# Side-chain swaps in a minibinder against an HTH-type transcriptional regulator

The target was a helix-turn-helix (HTH)-type transcriptional regulator, or possibly one domain of it. Its site was almost entirely helical, mixing aliphatic and aromatic surfaces with polar and charged side chains.

Target sequence: MSTFGLPSTLGRVLGIIYLNRRPMTLSELSEATGMSKTRMSQVVRELAELGIAEKVFTKGVRQDLYDVERDYYQIFISLFTETWRRMIRNNRRQEKRIYQELTELLNKGELSEADQKTAEDFLQESRKHLDYFNWISHLIEFFDDDEVFRYLPRK

Starting minibinder, 87 residues: GDPEEEMMIVLLFEAAEAFPHWLIYIAYMDPGPGRKSSDNVEVSDELKKIVGRINQIREEPKKPFEKSVKELFDFLDEMEEEEDEEE

Folding the sequences together gives this model.
């Protein structure tokens, strides 16, 4: 959710640090992008939440230095899996709760015939969505466990 | 450094941020057996509450999806403009 407001800025900052070949301060990033240091601090924090950036320490300088993951495959995997995990977890949780509530309501046996049909239809839809989200969860684990590289070897 | 490499990294971020929204939204766009008349169906109070929450949950991905589509097209338009400048 937080990354959707600044998509091109995230990629730009990642690219700048990556191509710089060494860690950068917020001041250096501010100068390179033309944006405020406060904005750069926010962007780097978002990259760190994605597991792509991290803070490193400078000798005798209190300014924080930031570096990024250097492996293209790990950047893709980290960005892809973290974004999917966050989105799928929320939607899967809500669908599971809906499935449970519909099941409980149906088990009471107090619904009219029309309401029972409606509830059963929504229950079937919820099952379909849960199966899809579960499949995507397995896909995420396929990338997280590096299993993907057994089938698509990297150099 | 390299403008082409920077553009590829930005494209990677755009795609990685957009794709999960597209998959979730597409799953909800498919009219399942319960979507046909659910908006106008009179149901018991207990079922009405659940149906209301279902409708809310299924609408939540729409705005992020539409935003991600716009951002991707804006990025692709920027790439196309750079190609036209080399003519």
């Amino acid at each position: 959710m937080s990354t959707f407001g600044l998509p091109s800025t995230l990629g730009r900052v990642l690219g700048i640090i990556y191509l710089n070949r060494r860690p950068m301060t917020l001041s250096e990033l501010s100068e390179a992008t033309g944006m405020s240091k406060t904005r750069m601090s926010q962007v780097v924090r978002e990259l760190a939440e994605l597991g792509i950036a991290e803070k490193v320490f400078t000798k005798g300088v209190r300014q924080d230095l930031y570096d990024v993951e250097r492996d293209y495959y790990q950047i893709f995997i980290s960005l892809f899996t973290e974004t999917w995990r966050r989105m799928i977890r929320n939607n899967r949780r809500q669908e599971k709760r809906i499935y449970q509530e519909l099941t409980e309501l149906l088990n009471k046996g107090e619904l009219s015939e029309a309401d029972q049909k409606t509830a059963e239809d929504f229950l079937q839809e919820s099952r379909k969505h849960l199966d899809y989200f579960n499949w995507i969860s397995h896909l995420i684990e396929f990338f997280d466990d590096d299993e993907v590289f057994r089938y698509l070897p990297r150099k | 450094g390299d403008p082409e490499e920077e553009m590829m990294i930005v494209l990677l971020f755009e795609a990685a941020e957009a794709f999960p929204h597209w998959l979730i939204y597409i799953a909800y766009m498919d009219p399942g057996p319960g979507r046909k008349s659910s908006d106008n169906v009179e149901v018991s109070d207990e079922l009405k509450k659940i149906v209301g929450r279902i409708n809310q949950i299924r609408e939540e991905p729409k705005k992020p999806f539409e935003k991600s589509v716009k951002e991707l097209f804006d990025f692709l338009d920027e790439m196309e403009e750079e190609e036209d400048e080399e003519e």

All structures and binding outcomes described here came from computation rather than measurement. The binder met the target with two helices and the loop between them. Each trial applied one or two swaps to the best design so far, called the incumbent.

## Trial 1: I9L/Y28H

The I9L/Y28H swaps were predicted to be inconsequential, and the starting design remained the incumbent. In binder helix 1, L9 retained target L14 and also reached Y18. Binder Y28 had hydrogen-bonded to target E95 and rested against H129 and F133, whereas the smaller histidine only grazed that region. A gain and a loss may have cancelled.

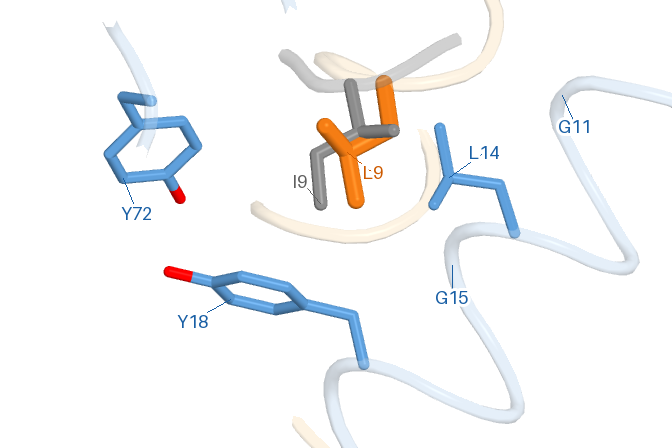
I9L, with the old side chain in gray, the new one in orange, and target residues including L14 and Y18 in blue. Dashes in these pictures mark polar contacts in a single prediction; the text goes by what most predictions agree on, which may be fewer bonds.

## Trial 2: E5D/L23Q

The E5D/L23Q variant was predicted to bind less tightly than the incumbent and was dropped. In helix 1, E5 had lain against target L19, and L23 against target W84. The variant could not be placed reliably, so a cost from shortening one side chain or making the other polar remained conjecture.

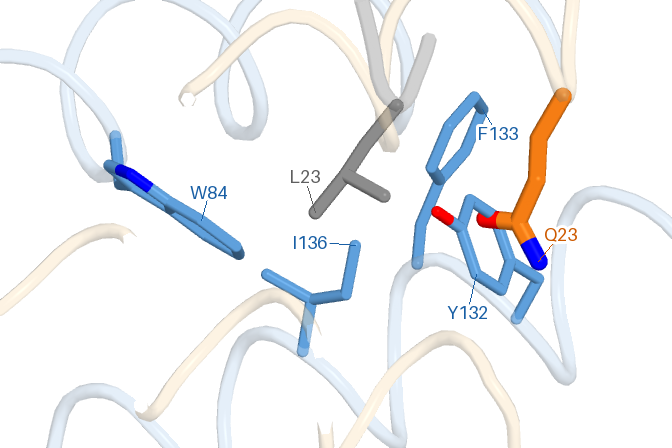
L23Q, superimposed on the earlier design's pose, near target W84, Y132, F133 and I136.

## Trial 3: I57R

Following I57R, the modelled complex was more stable, and this variant became the incumbent. In helix 2, isoleucine had touched target Q94 and I98. Arginine preserved both contacts and added hydrogen bonds to target N91 and Q94. Its aliphatic stem and polar tip probably suited a spot where hydrophobic surface adjoined amide side chains.

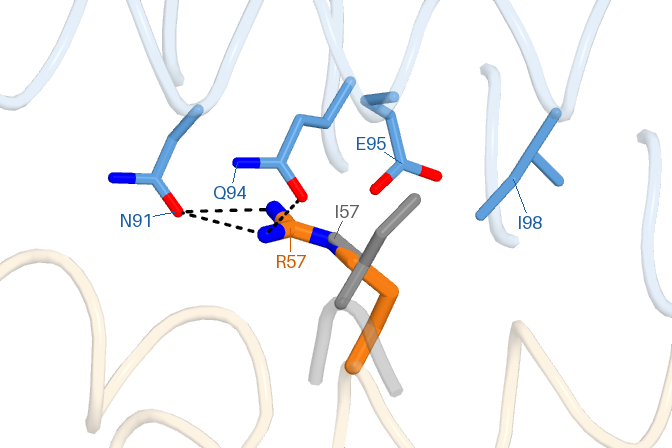
I57R among target N91, Q94, E95 and I98.

## Trial 4: V10I/I24T

Judged against the incumbent, V10I/I24T conferred diminished predicted binding and was discarded. Position 10 of helix 1 met target G11 and R12 with either side chain. Binder I24 had nestled against target M87, N91 and F133, but threonine merely brushed the first two. Lost hydrophobic packing was the likelier cause, although neither swap was tested alone.

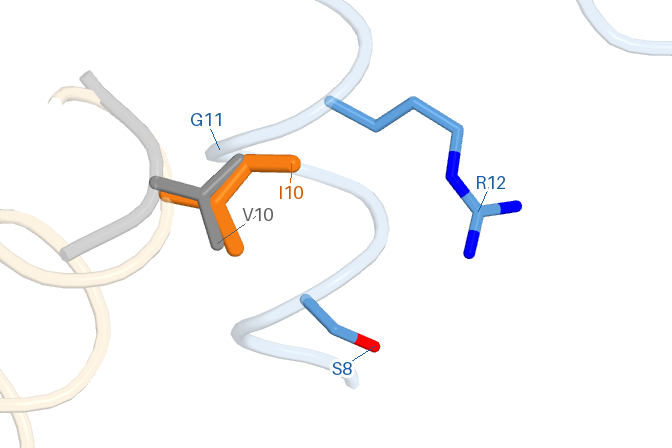
V10I beside target S8, G11 and R12.

## Trial 5: A27V/R53K

The computed verdict on A27V/R53K was detrimental, and the incumbent stood. In helix 1, V27 kept alanine's contacts with target Y132 and F133 and added packing against H129. In helix 2, K53 preserved the salt bridge to target E101 and shed a close approach to the like-charged R97. These changes did not explain the decline, though backbone hydrogen bonds to target T83 and Y132 disappeared elsewhere.

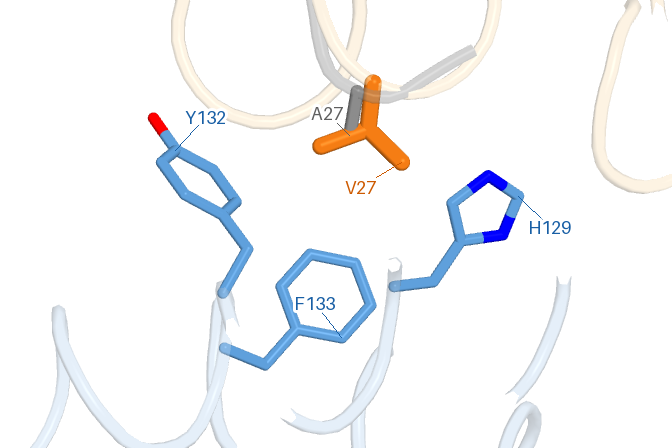
A27V beside target H129, Y132 and F133.

## Trial 6: P20L

The P20L variant was expected to bind about as tightly as the incumbent and was not adopted. Leucine in helix 1 touched the same target residues as proline: T83, W84 and M87. The extra bulk found no new partner, while binder A16 and I24 lost their respective contacts with target T83 and F133.

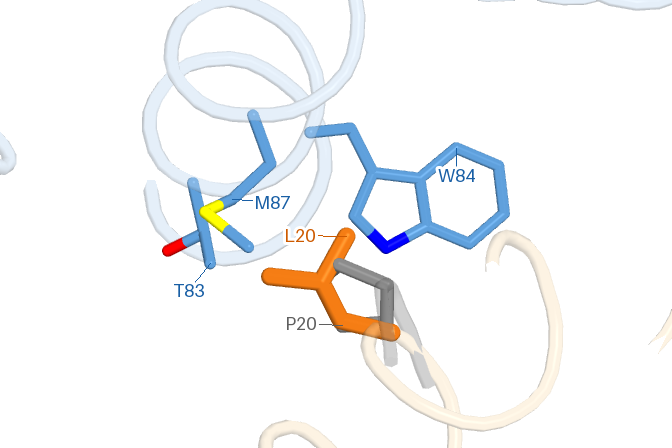
P20L facing target T83, W84 and M87.

## Trial 7: R53K/R57K

Following R53K/R57K, the complex was predicted to be far less stable, and the pair was rejected. In helix 2, R53 had paired with target E101, and R57 had hydrogen-bonded to target N91 and Q94. No dependable pose emerged for the variant. Since lysine preserves charge, arginine's reach or hydrogen-bonding geometry may have mattered at one or both positions.

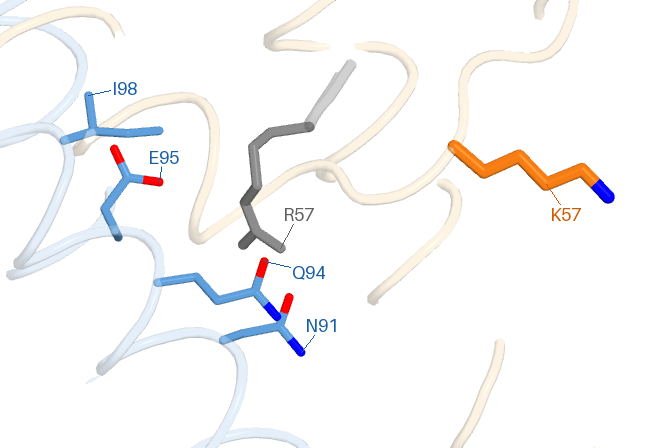
R57K, overlaid on the earlier design's pose, with target N91, Q94, E95 and I98.

## Trial 8: E6M/E46Y

Relative to the incumbent, E6M/E46Y greatly diminished predicted binding and was set aside. E6 of helix 1 had skimmed target R12, I16 and L19, while E46 of helix 2 had leaned on target L105 near the like-charged E110. Both swaps replaced an acid with a more hydrophobic residue, but the variant's placement was too uncertain to explain the loss.

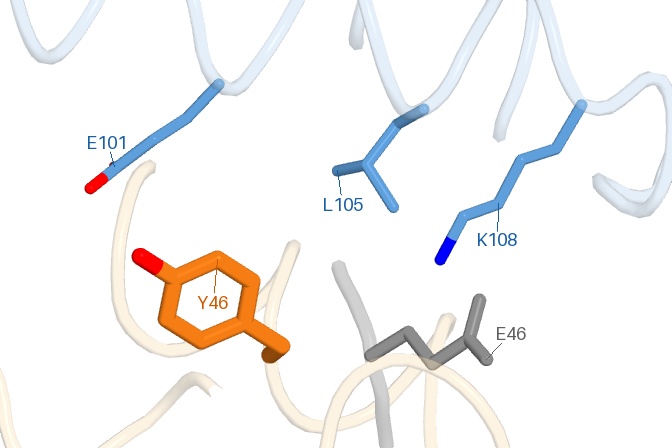
E46Y with target E101, L105 and K108.

## Trial 9: A16Q

A16Q was computed to be detrimental and was not kept. Alanine in helix 1 had fitted against target L79 and F80, with a backbone hydrogen bond to T83. Glutamine hydrogen-bonded to T83 but gave up both hydrophobic contacts, suggesting that a small nonpolar residue suited this patch better.

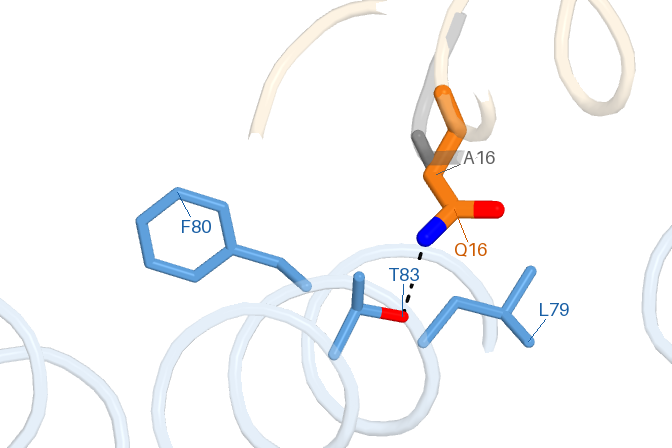
A16Q beside target L79, F80 and T83.

## Trial 10: A27R/E42D

The A27R/E42D variant was predicted to bind far less tightly than the incumbent and was dropped. Binder R27 lay against target H129 but lost alanine's backbone hydrogen bond to it and the packing against Y132 and F133. Binder loop position 42 scarcely reached target D115 in either form. A long, charged residue among aromatic rings was the more plausible cause, though it was not isolated.

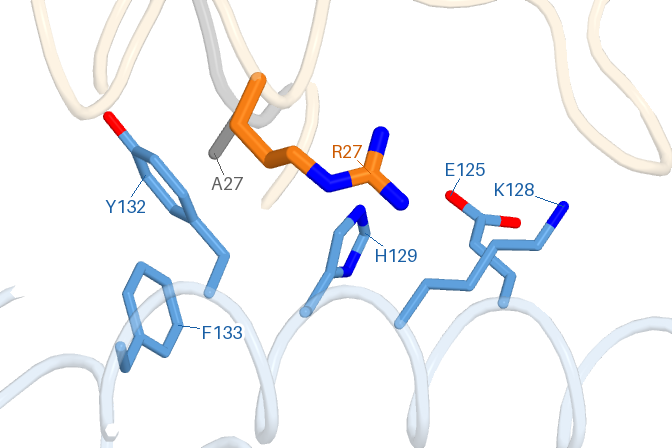
A27R with target residues including H129, Y132 and F133.

## Trial 11: R58F

Following R58F, the modelled complex was much less stable, and the incumbent stayed. Arginine in helix 2 had formed a salt bridge with target E125, which phenylalanine cannot make. Losing that pairing was a reasonable explanation, although the variant yielded no trustworthy pose.

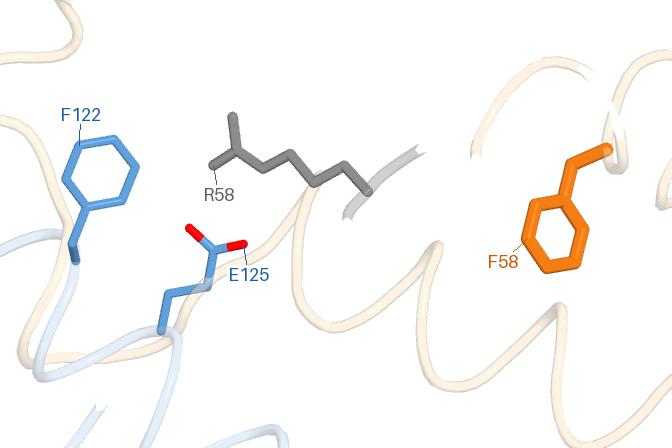
R58F, placed on the earlier design's pose, near target F122 and E125.

## Trial 12: F13Y

Judged against the incumbent, F13Y conferred essentially no change in predicted binding and was not carried forward. Tyrosine in helix 1 retained the contacts with target L10, G11, L50 and L79 and added S8. The shared aromatic ring apparently did most of the work.

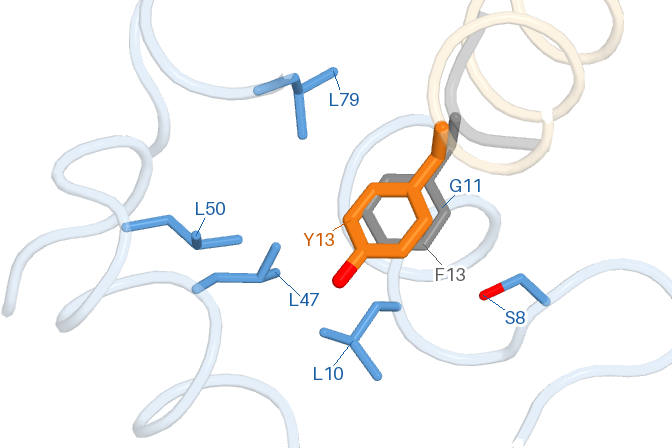
F13Y among target S8, L10, G11, L47, L50 and L79.

## Trial 13: E5I

The predicted effect of E5I was detrimental, so glutamate remained. Both side chains rested on target L19 from early in helix 1, while binder A16 lost its backbone hydrogen bond to target T83. The local contacts offered no clear explanation.

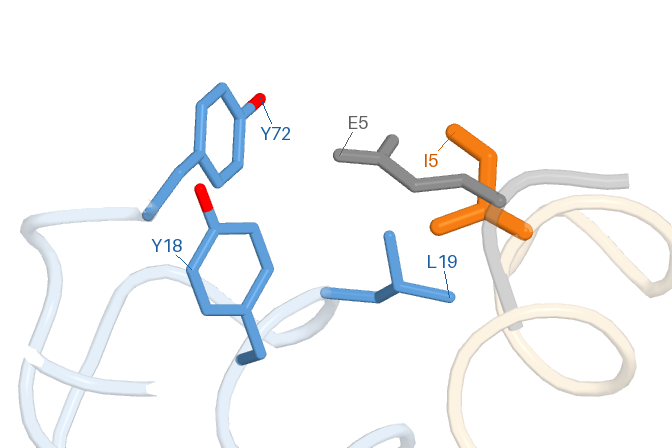
E5I near target Y18, L19 and Y72.

## Trial 14: D2R/P20A

The D2R/P20A variant was predicted to bind more tightly than the incumbent and replaced it. Binder position 2 only grazed target L19 before and after. Binder A20 kept target T83 but lost proline's contacts with W84 and M87, while binder F13 regained target L47. The contacts did not readily account for the gain. Alanine may have regularized helix 1 by supplying the backbone NH that proline lacks, but leucine had brought no benefit there, and D2R could also have contributed.

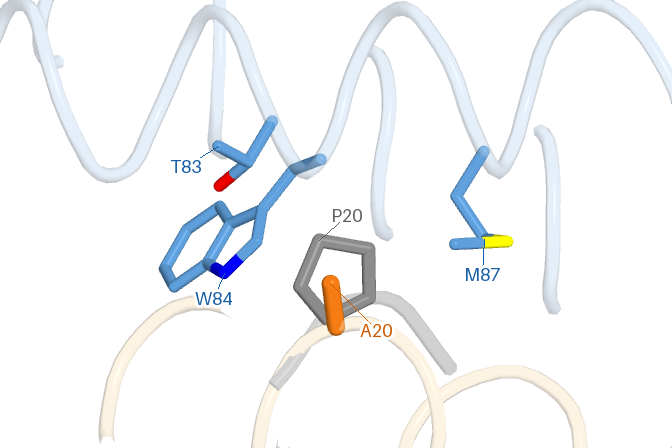
P20A facing target T83, W84 and M87.

## Trial 15: S44D

Following S44D, the computed complex was about equally stable, and serine was retained. This binder loop position kept its backbone hydrogen bond to target D115, which may explain the tolerance. Aspartate added contact with target L111, while binder R57 lost target I98.

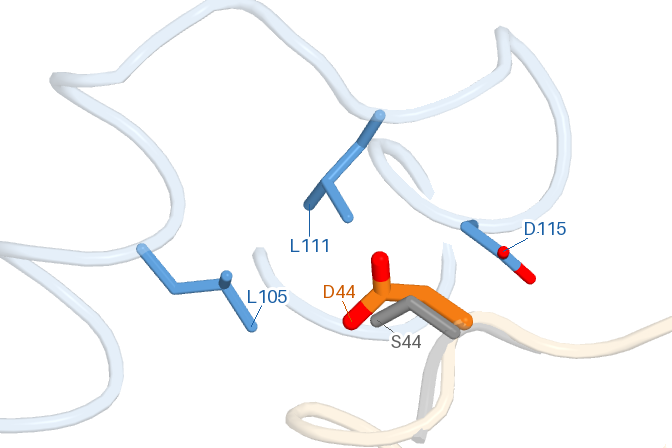
S44D near target L105, L111 and D115.

## Trial 16: E6I/F19S

Judged against the incumbent, E6I/F19S conferred improved predicted binding and was adopted. In helix 1, I6 exchanged glutamate's salt bridge with target R12 for packing against R12, G15 and L19. Binder S19 replaced phenylalanine's packing against target F80 and W84 with a hydrogen bond to W84. Nearby, binder A20 reached target M87, and binder L23 reached target I136. Isoleucine may have covered the surface left open by glycine, and serine may have let the helix settle closer, but their contributions were not separated.

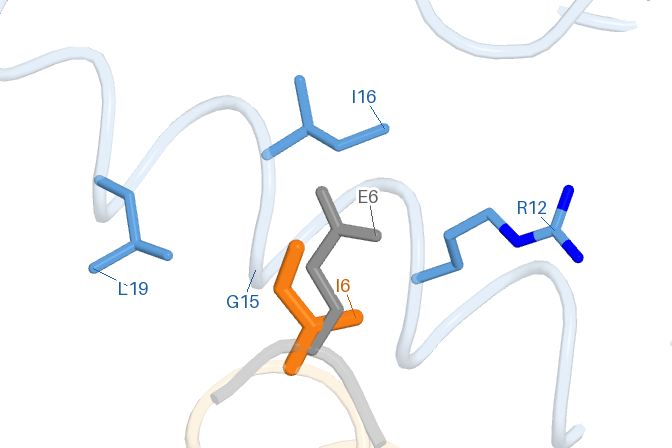
E6I beside target R12, G15, I16 and L19.

## The design carrying D2R/E6I/F19S/P20A/I57R

The best design overall combined the swaps from trials 3, 14 and 16, and its predicted binding was far better than that of the start.

Final sequence: GRPEEIMMIVLLFEAAEASAHWLIYIAYMDPGPGRKSSDNVEVSDELKKIVGRINQRREEPKKPFEKSVKELFDFLDEMEEEEDEEE

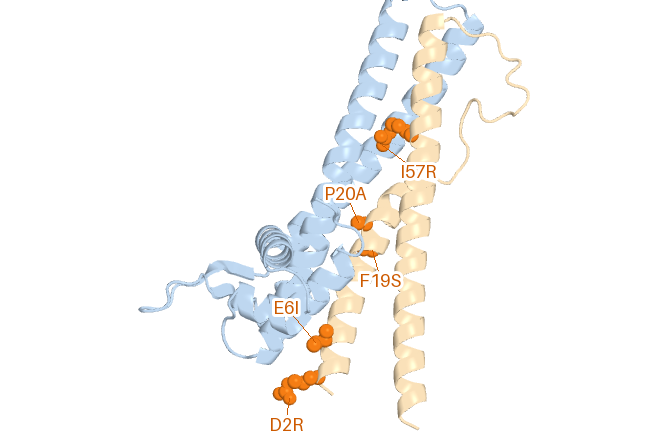
The whole final complex, with the target in pale blue, the binder in pale orange and side chains differing from the start as orange spheres.

## What the target wanted from a binder

Along binder helix 1, the predictions favored a largely nonpolar face: an aromatic ring at 13 against target L10 and L79, alanine at 16 against target L79 and F80, and probably isoleucine at 24 and alanine at 27 near target F133. Binder R2 with A20, and I6 with S19, were favored as pairs.

Along helix 2, binder L47, I50, V51 and I54 covered a hydrophobic strip including target I98, L102, L105 and F122. Beside it, the predictions favored arginine at 57, the only swap to help when tested alone, which in the final model hydrogen-bonded to target N91 and Q94 and formed a salt bridge with E95. They also favored keeping binder R58 opposite target E125.

The predictions argued against glutamine at binder position 16, isoleucine at 5 and phenylalanine at 58. With less certainty, because the swaps came in pairs, they also disfavored polar residues at 23 and 24, larger residues at 27, tyrosine at 46, and lysines at 53 and 57.